Client: The target is a sortase from Clostridiaceae, possibly a single domain: MILYHGSNVEVQHPNLIKANRTLDFGNGFYTTTNKEQAYKWAQIKKKRENNENGYISIYEVSEDILDNKDLNIIVFSEASKEWLEFVINNRMNVDYKHSYDIIKGPVADDRVYACLNAFENKFMDMDTAIRELKTYELADQISFHSEKAIGILEFINSEVV

The starting minibinder is: QKLARFSNNGEKLYEYLEDVFEQYEEEGGDKMSLEEFLKKQGFSEKEIEMILQYKERRFNYPQ

Computed backbone of the complex, before any changes:
Amino acid sequence: MILYHGSNVEVQHPNLIKANRTLDFGNGFYTTTNKEQAYKWAQIKKKRENNENGYISIYEVSEDILDNKDLNIIVFSEASKEWLEFVINNRMNVDYKHSYDIIKGPVADDRVYACLNAFENKFMDMDTAIRELKTYELADQISFHSEKAIGILEFINSEVV
Amino acid sequence: QKLARFSNNGEKLYEYLEDVFEQYEEEGGDKMSLEEFLKKQGFSEKEIEMILQYKERRFNYPQ
């Protein structure tokens, strides 16, 4: 299975660096199976850091990685209430922590954040927000939250963007 | 409230917010703050709070 990571730098050796921003699934290393999504990540990061180039780093993992019984893994198959509550907790609750090694689920893109902020500020109710989010074609992300999990990623190459 | 009409249409809310930011860049970006611009456009204090929070979170993709 091929995974992509979009950034302002090539990442041959992923590691757990605390992010400057809150993240959907908490602090970790984020990948996607959707190369176009990784391209968007690289372009945003390139512009934000004022770099000349962005990079898509490319990794290989076993096709059965999500069935690994030695890891604590959760998969959100869609933009569900459980997924949204998990994202909200990771982004809004400074005391919230989880013990998952790998998480797969929808990316909370800017449309999701518009709904989320409307919900948080009481302009939209939860049932409406969930209904809206399920109509979006959201890319998946796969996040790695432990050194054991990160060690599964095998760097193949990168592309300049 | 200008945002109440979008309480059931999150994608239209998103499009509207991005249009507001584009208008700000075109009309007020070098002359006033976004908050001042939103007040001038007639947004309520609660609407301004939501819009400013969204602006801080947009493009918040993983590293």
């Amino acid at each position: 299975m091929i995974l992509y990571h979009g950034s302002n730098v090539e990442v041959q050796h992923p590691n757990l660096i605390k992010a400057n921003r809150t993240l959907d699934f908490g602090n970790g290393f984020y990948t996607t199976t959707n190369k176009e999504q990784a391209y968007k990540w690289a372009q945003i990061k390139k512009k934000r850091e004022n770099n000349e180039n962005g990079y898509i780093s490319i990794y290989e993992v076993s096709e059965d990685i999500l069935d690994n019984k030695d890891l604590n893994i959760i998969v959100f198959s869609e933009a569900s209430k459980e997924w949204l509550e998990f994202v909200i907790n990771n982004r809004m609750n400074v005391d919230y922590k989880h013990s998952y090694d790998i998480i797969k689920g929808p990316v909370a893109d800017d449309r999701v954040y518009a709904c989320l902020n409307a919900f948080e500020n009481k302009f939209m109710d939860m049932d409406t927000a969930i209904r809206e989010l399920k109509t979006y074609e959201l890319a998946d992300q796969i996040s790695f939250h432990s050194e054991k999990a990160i060690g599964i990623l095998e760097f193949i190459n990168s592309e300049v963007v | 409230q200008k945002l109440a009409r979008f309480s059931n249409n999150g994608e239209k809310l998103y499009e509207y917010l991005e249009d507001v930011f584009e208008q700000y860049e075109e009309e007020g970006g070098d002359k006033m703050s976004l908050e001042e611009f939103l007040k001038k456009q007639g947004f309520s204090e609660k609407e301004i709070e939501m819009i400013l929070q969204y602006k801080e979170r947009r493009f918040n993709y993983p590293q």

Where do they meet?

Consultant: The binder's fourth helix lies against the target's Tyr113, Ala114, Asn117, Asn121 and Phe123. Its first loop reaches target Arg111 and Glu132, and its tail extends to target Trp41 and Ile44. All structures and binding effects here are computational predictions, not experimental measurements.

Client: What is the expected outcome of N8Y, E11D and Y54K together?

Consultant: Binding is likely much impaired, and no reliable pose emerges. Originally, binder Asn8 is peripheral, Glu11 forms a salt bridge with target Arg111, and binder Tyr54 covers target Asp110, Tyr113, Ala114 and Asn117. Lysine may replace that broad ring poorly, but it is not tested alone.

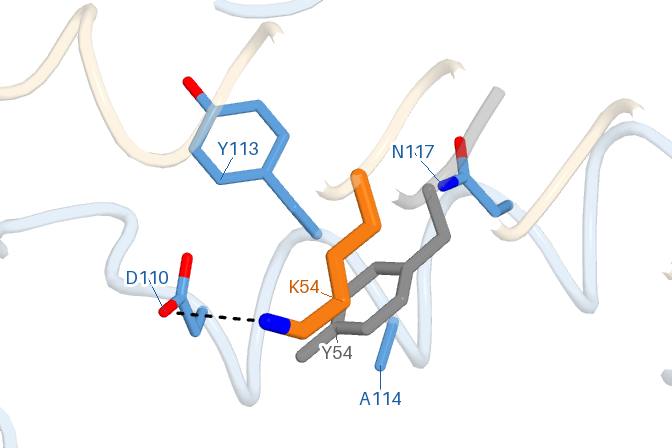
Y54K near target Asp110, Tyr113, Ala114 and Asn117, with the old side chain gray, the new orange and target residues blue. Throughout, dashed lines are the polar contacts of just the one model drawn; the text counts only contacts that most of the models share.

Client: Suppose N8E, K46H and M50Q go in. Is binding predicted to drop?

Consultant: Yes, it is predicted to drop, and the binder's placement is uncertain. Binder Asn8 and Lys46 only graze the target, whereas Met50 rests on target Asn117, Asn121 and Phe123, making its replacement the main suspect.

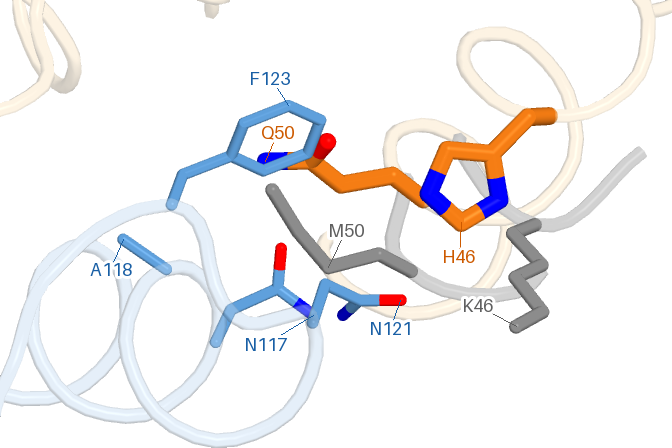
M50Q and K46H near target Asn117, Asn121 and Phe123.

Client: Would the binder bind better or worse after M50Q alone?

Consultant: Much worse, by prediction, again without a dependable pose. Glutamine is about as long as methionine, so its polar amide probably suits the patch beside target Phe123 poorly.

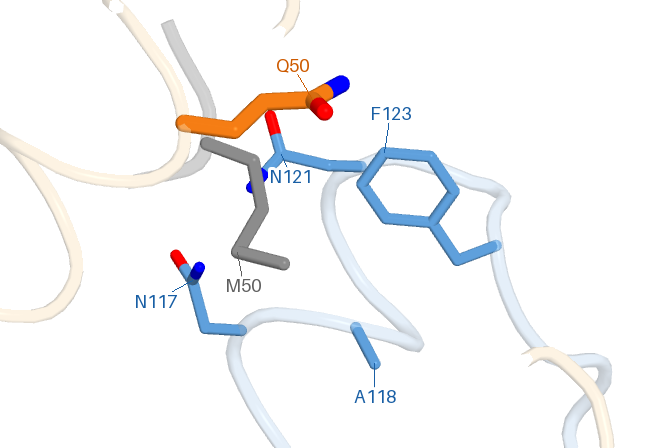
M50Q near target Asn117, Ala118, Asn121 and Phe123.

Client: Would K46Q, F59H and P62A tighten or loosen the grip?

Consultant: Tighten it, the predictions say, making this the best design so far. Binder Gln46 packs against target Phe123, which lysine only brushed, and hydrogen-bonds to target Asn121's backbone. Binder His59 keeps the backbone bonds to target Arg48 and Asp110, while Ala62 exchanges target Tyr30 for Ile44 and stays on Trp41. No single mutation can claim the gain.

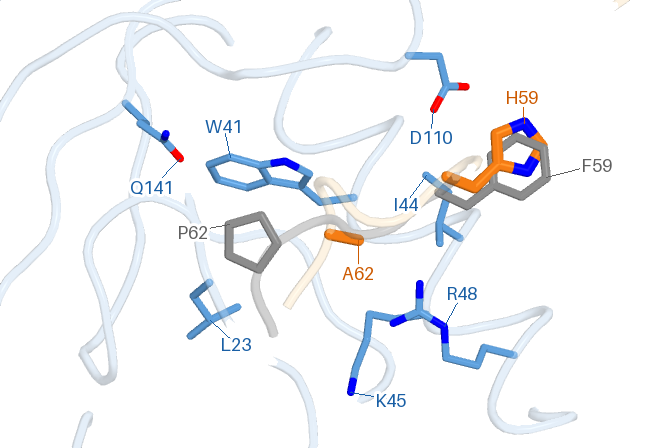
F59H and P62A near target Trp41, Ile44, Arg48 and Asp110.

Client: How should Y14N compare with that design?

Consultant: Binding is likely impaired. Binder Tyr14, in the second helix, lies against target Asp110 and Arg111; asparagine reaches only Arg111, presumably covering too little surface.

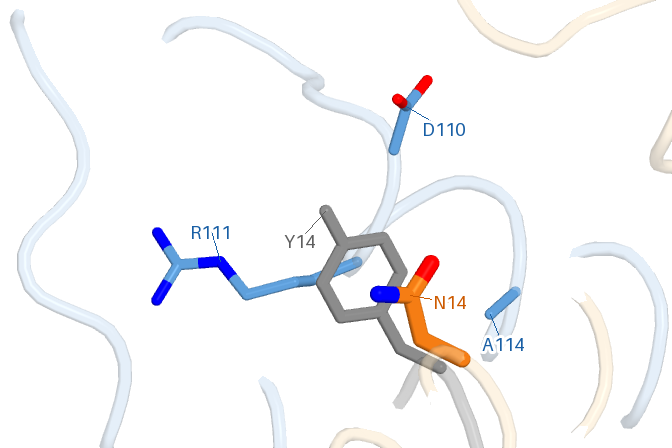
Y14N near target Asp110, Arg111 and Ala114.

Client: With F6Y, is binding predicted to fall?

Consultant: No, it is predicted to stay level, so the binder keeps Phe6. Either ring, in the first helix, scarcely meets target Met124, and the added hydroxyl finds no target partner.

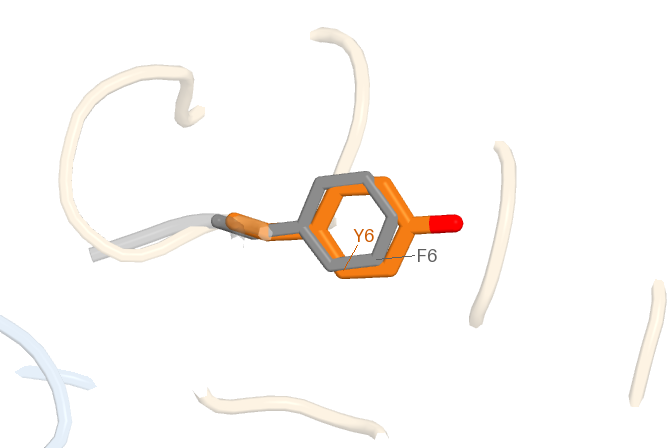
F6Y, with no target residue close enough to draw.

Client: Better or worse after M50S, H59M and N60Y?

Consultant: Worse, as modelled. Binder Ser50 hydrogen-bonds to target Asn117 and Asn121 but gives up methionine's packing on Ala118 and Phe123. Binder Met59 preserves histidine's contacts, and Tyr60 leans on target Arg21 where asparagine made a hydrogen bond. Either loss could contribute.

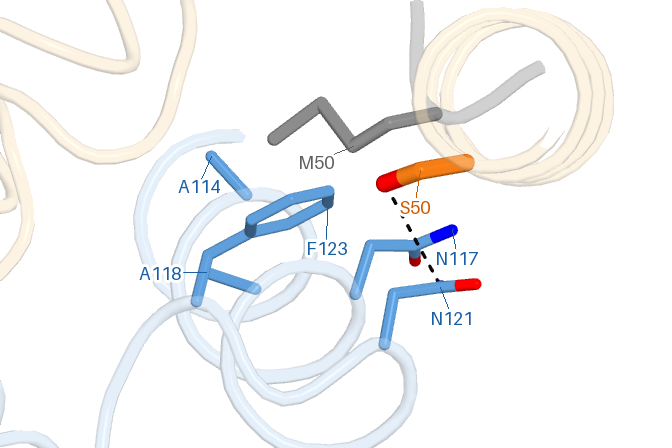
M50S near target Asn117, Ala118, Asn121 and Phe123.

Client: Do E11L, E47Q and R57I tighten or loosen the hold?

Consultant: They are expected to loosen it. Binder Leu11 adds packing on target Arg111, and binder Gln47 stays against target Phe123. Binder Ile57 loses arginine's bonds to target Asn117 and Glu120, while binder Leu3 leaves target Phe123. The cause cannot be singled out.

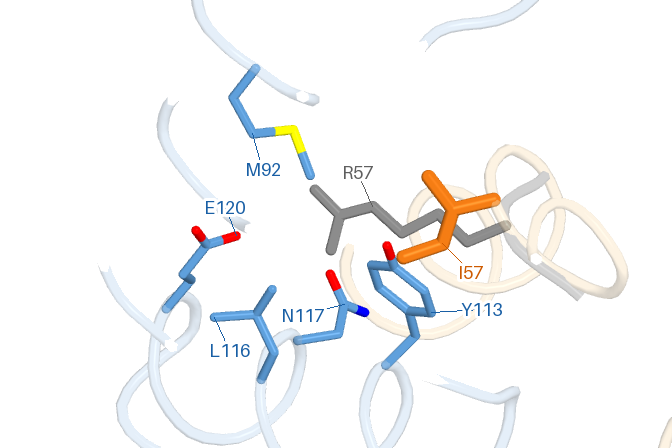
R57I near target Tyr113, Asn117 and Glu120.

Client: What outcome is expected for L13I?

Consultant: Binding is likely much improved, and this mutant becomes the best design so far. Binder Leu13, in the second helix, only skims target Ala114 and Ala118. Isoleucine settles against target Ala114, Cys115 and Met124, with a backbone hydrogen bond to Glu132. Binder Lys12 now engages target Glu132 and Thr135, though binder Gly10 and Glu11 lose backbone bonds. Branching nearer the backbone seems to fit this nonpolar patch and reseat the adjoining loop.

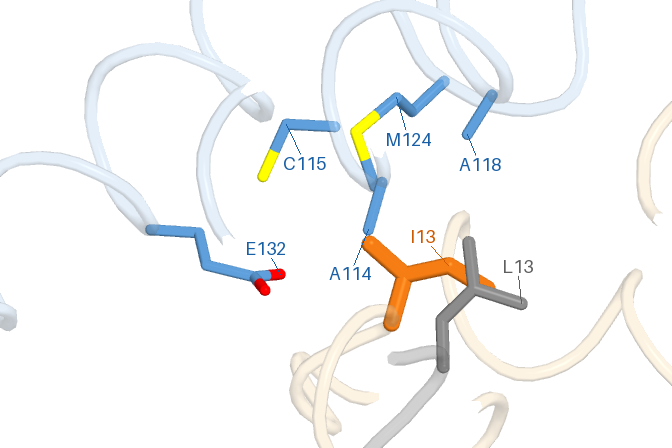
L13I near target Ala114, Cys115, Met124 and Glu132.

Client: Add E49K and R57N to that. Is binding predicted to drop?

Consultant: No, it is predicted to rise, so both carry forward. Binder position 49 stays at the fringe of target Asn121, and binder Asn57 gives up arginine's contacts with target Tyr113, Asn117 and Glu120. The contacts don't explain the gain, but that Glu120 salt bridge appears dispensable.

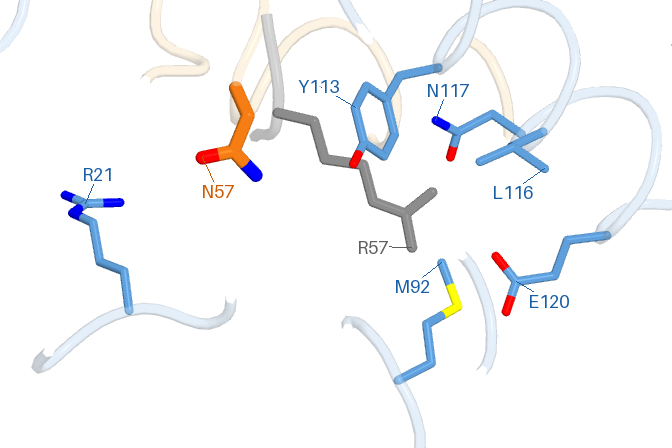
R57N near target Tyr113, Asn117 and Glu120.

Client: Would binding be better or worse with L3I and A62L?

Consultant: Worse, the predictions suggest. Binder position 3 touches target Phe123 either way. Binder Leu62 keeps target Trp41 and Ile44 but loses Lys45, and binder His59 and Asn60 lose bonds to target Asp110 and Arg48. The extra bulk may displace the tail.

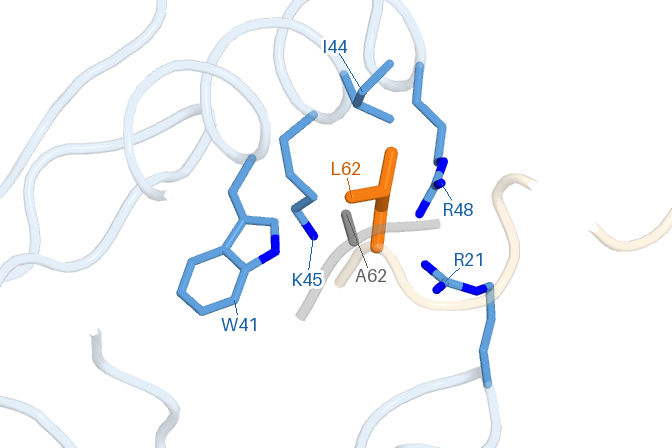
A62L near target Trp41, Ile44 and Lys45.

Client: Would Y54K, N57H and A62L firm up or loosen the grip?

Consultant: Loosen it greatly, by prediction, leaving no trustworthy pose. Binder Asn57 has little contact to lose, but Tyr54's ring is removed from the target's Tyr113 and Ala114, and Ala62 is enlarged beside target Trp41. Either change could be at fault.

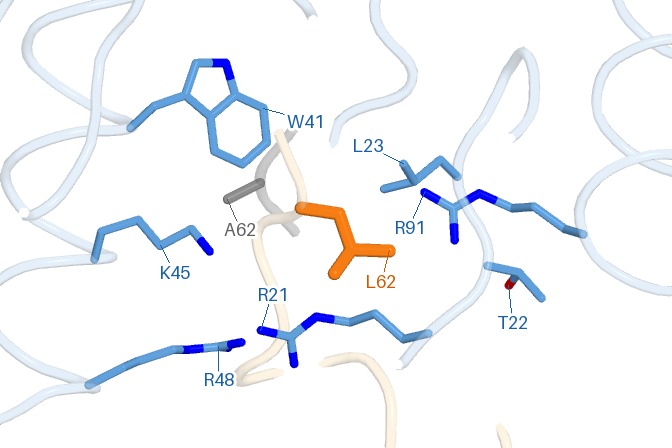
A62L near target Trp41, Lys45 and Arg48.

Client: What is the expected effect of M50V against the best design so far?

Consultant: Binding is likely impaired. Valine keeps target Asn117, Asn121 and Phe123 but misses Ala118, and binder Gln46 loses its bond to target Asn121. Together with glutamine and serine, this suggests the position needs length as well as nonpolar character.

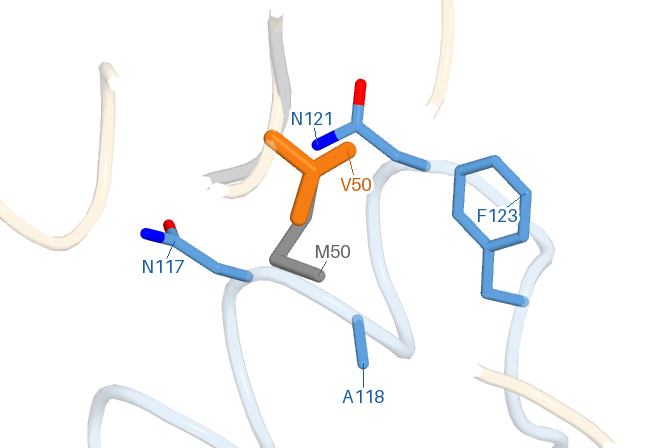
M50V near target Asn117, Ala118, Asn121 and Phe123.

Client: Assume Y54L and Q63Y. Does predicted binding decline?

Consultant: Yes, it is predicted to fall sharply. Binder Leu54 retains target Tyr113, Ala114 and Asn117 but misses Asp110. At the binder's end, Tyr63 trades glutamine's hydrogen bonds to target Arg91 and Gln141 for bonds to His5 and Gly6. Both mutations may contribute.

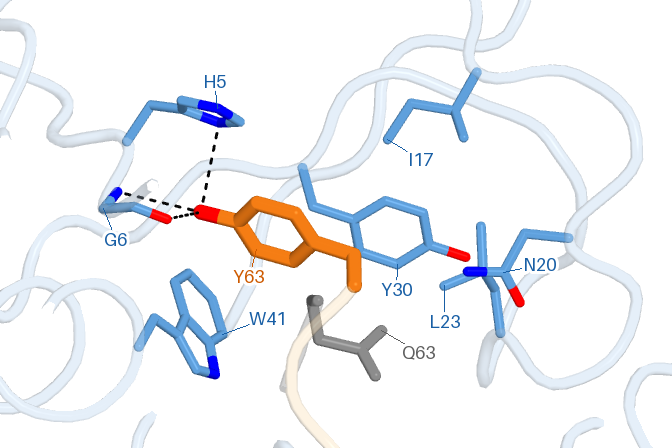
Q63Y near target His5, Gly6, Tyr30 and Trp41.

Client: Better or worse after Q46M, N57H and Y61F?

Consultant: Much worse, as computed, and the pose shifts. Binder Met46 loses glutamine's hold on target Asn121 and Phe123. Binder His57 meets target Tyr113, while Phe61 leaves it for target Trp41, Ile44 and nearby residues. Binder Lys12 also lets go of target Glu132 and Thr135, so the new tail contacts apparently don't compensate.

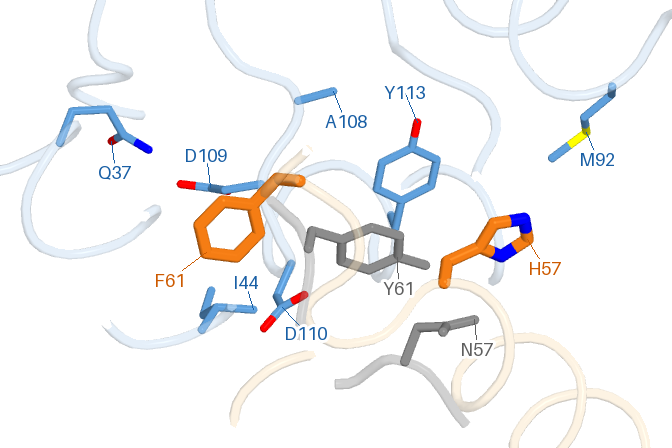
Y61F and N57H near target Ile44, Asp109, Asp110 and Tyr113.

Client: Does E47L tighten or loosen the grip?

Consultant: It is expected to loosen it greatly, and no convincing pose appears. Binder Glu47 lies against target Phe123. Leucine might seem a natural partner for that ring, so the contacts leave this unexplained.

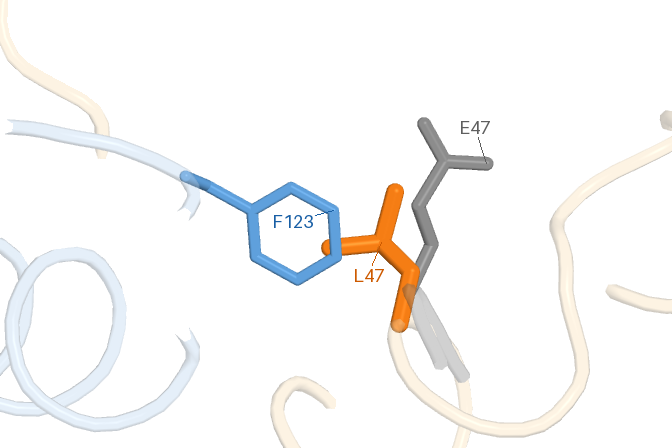
E47L, laid onto the earlier design's pose, near target Phe123.

Client: And the expected result of N60S?

Consultant: Binding is likely impaired. Binder Asn60 makes a backbone hydrogen bond to target Arg48; serine bonds to target Arg91 instead. Binder Gln63 loses its bonds to target Arg91 and Gln141, suggesting a less favorable tail arrangement.

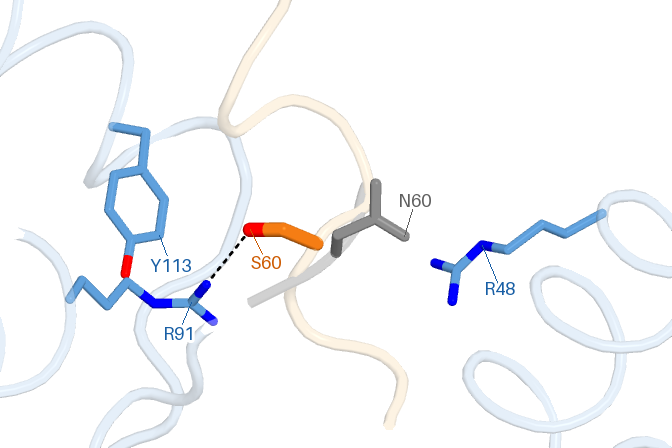
N60S near target Arg48, Arg91 and Tyr113, with the old binder laid onto the new pose.

Client: If R58N is introduced, is binding predicted to drop?

Consultant: Yes, it is predicted to drop steeply. Neither side chain does more than brush target Asp110, yet binder His59 loses its hydrogen bonds to that aspartate. Arginine's positive charge may help position the tail there.

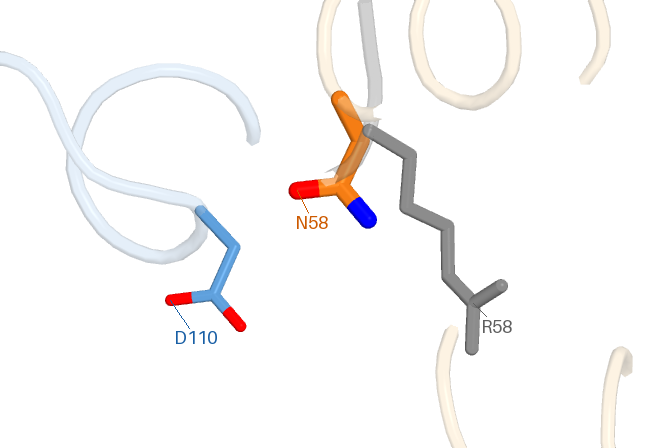
R58N near target Asp110, with the old binder laid onto the new pose.

Client: Would the binder do better or worse with E47D?

Consultant: Much worse, according to the prediction. The shorter aspartate hardly reaches target Phe123, the pose moves, and binder Lys12 leaves target Glu132 and Thr135. Charge is unchanged, so reach probably matters: glutamine, as long as glutamate, keeps the Phe123 contact.

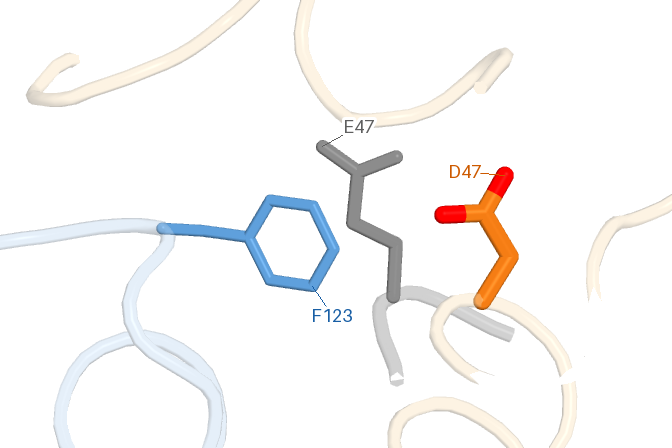
E47D near target Phe123.

Client: Which design is best overall?

Consultant: The one carrying L13I, K46Q, E49K, R57N, F59H and P62A, predicted to bind far better than the start, with a confidently modelled interface: QKLARFSNNGEKIYEYLEDVFEQYEEEGGDKMSLEEFLKKQGFSEQEIKMILQYKENRHNYAQ

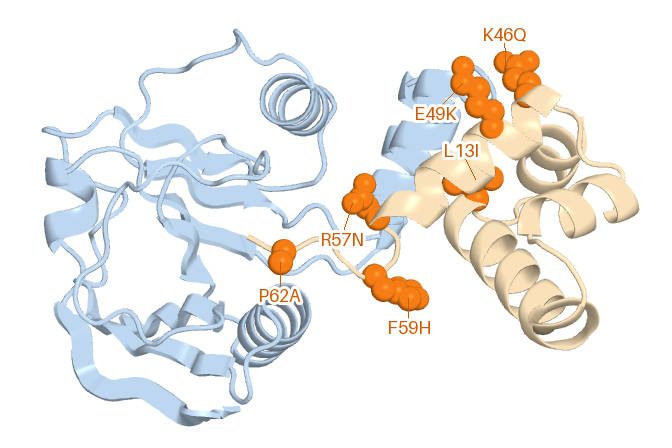
The final complex, target pale blue and binder pale orange, with side chains differing from the start as orange spheres.

Client: What does this target want from a binder?

Consultant: The predictions favor well-fitted packing: binder Ile13 against target Ala114, Cys115 and Met124, Tyr14's ring over target Asp110 and Arg111, and long, nonpolar Met50 between target Asn117 and Phe123. Beside Phe123 they favor binder Glu47's reach. Binder Tyr54 near target Tyr113 and Gln46 bonded to target Asn121 also look valuable, although neither is tested alone.

In the binder's tail, they favor positive Arg58, Asn60 bonded to target Arg48 and, more tentatively, small Ala62 by target Trp41 and polar Gln63. They argue against polar or short residues at binder position 50, leucine or aspartate at 47, losing the rings at 14 or 54, and extra tail contacts that come at the cost of the existing hydrogen bonds.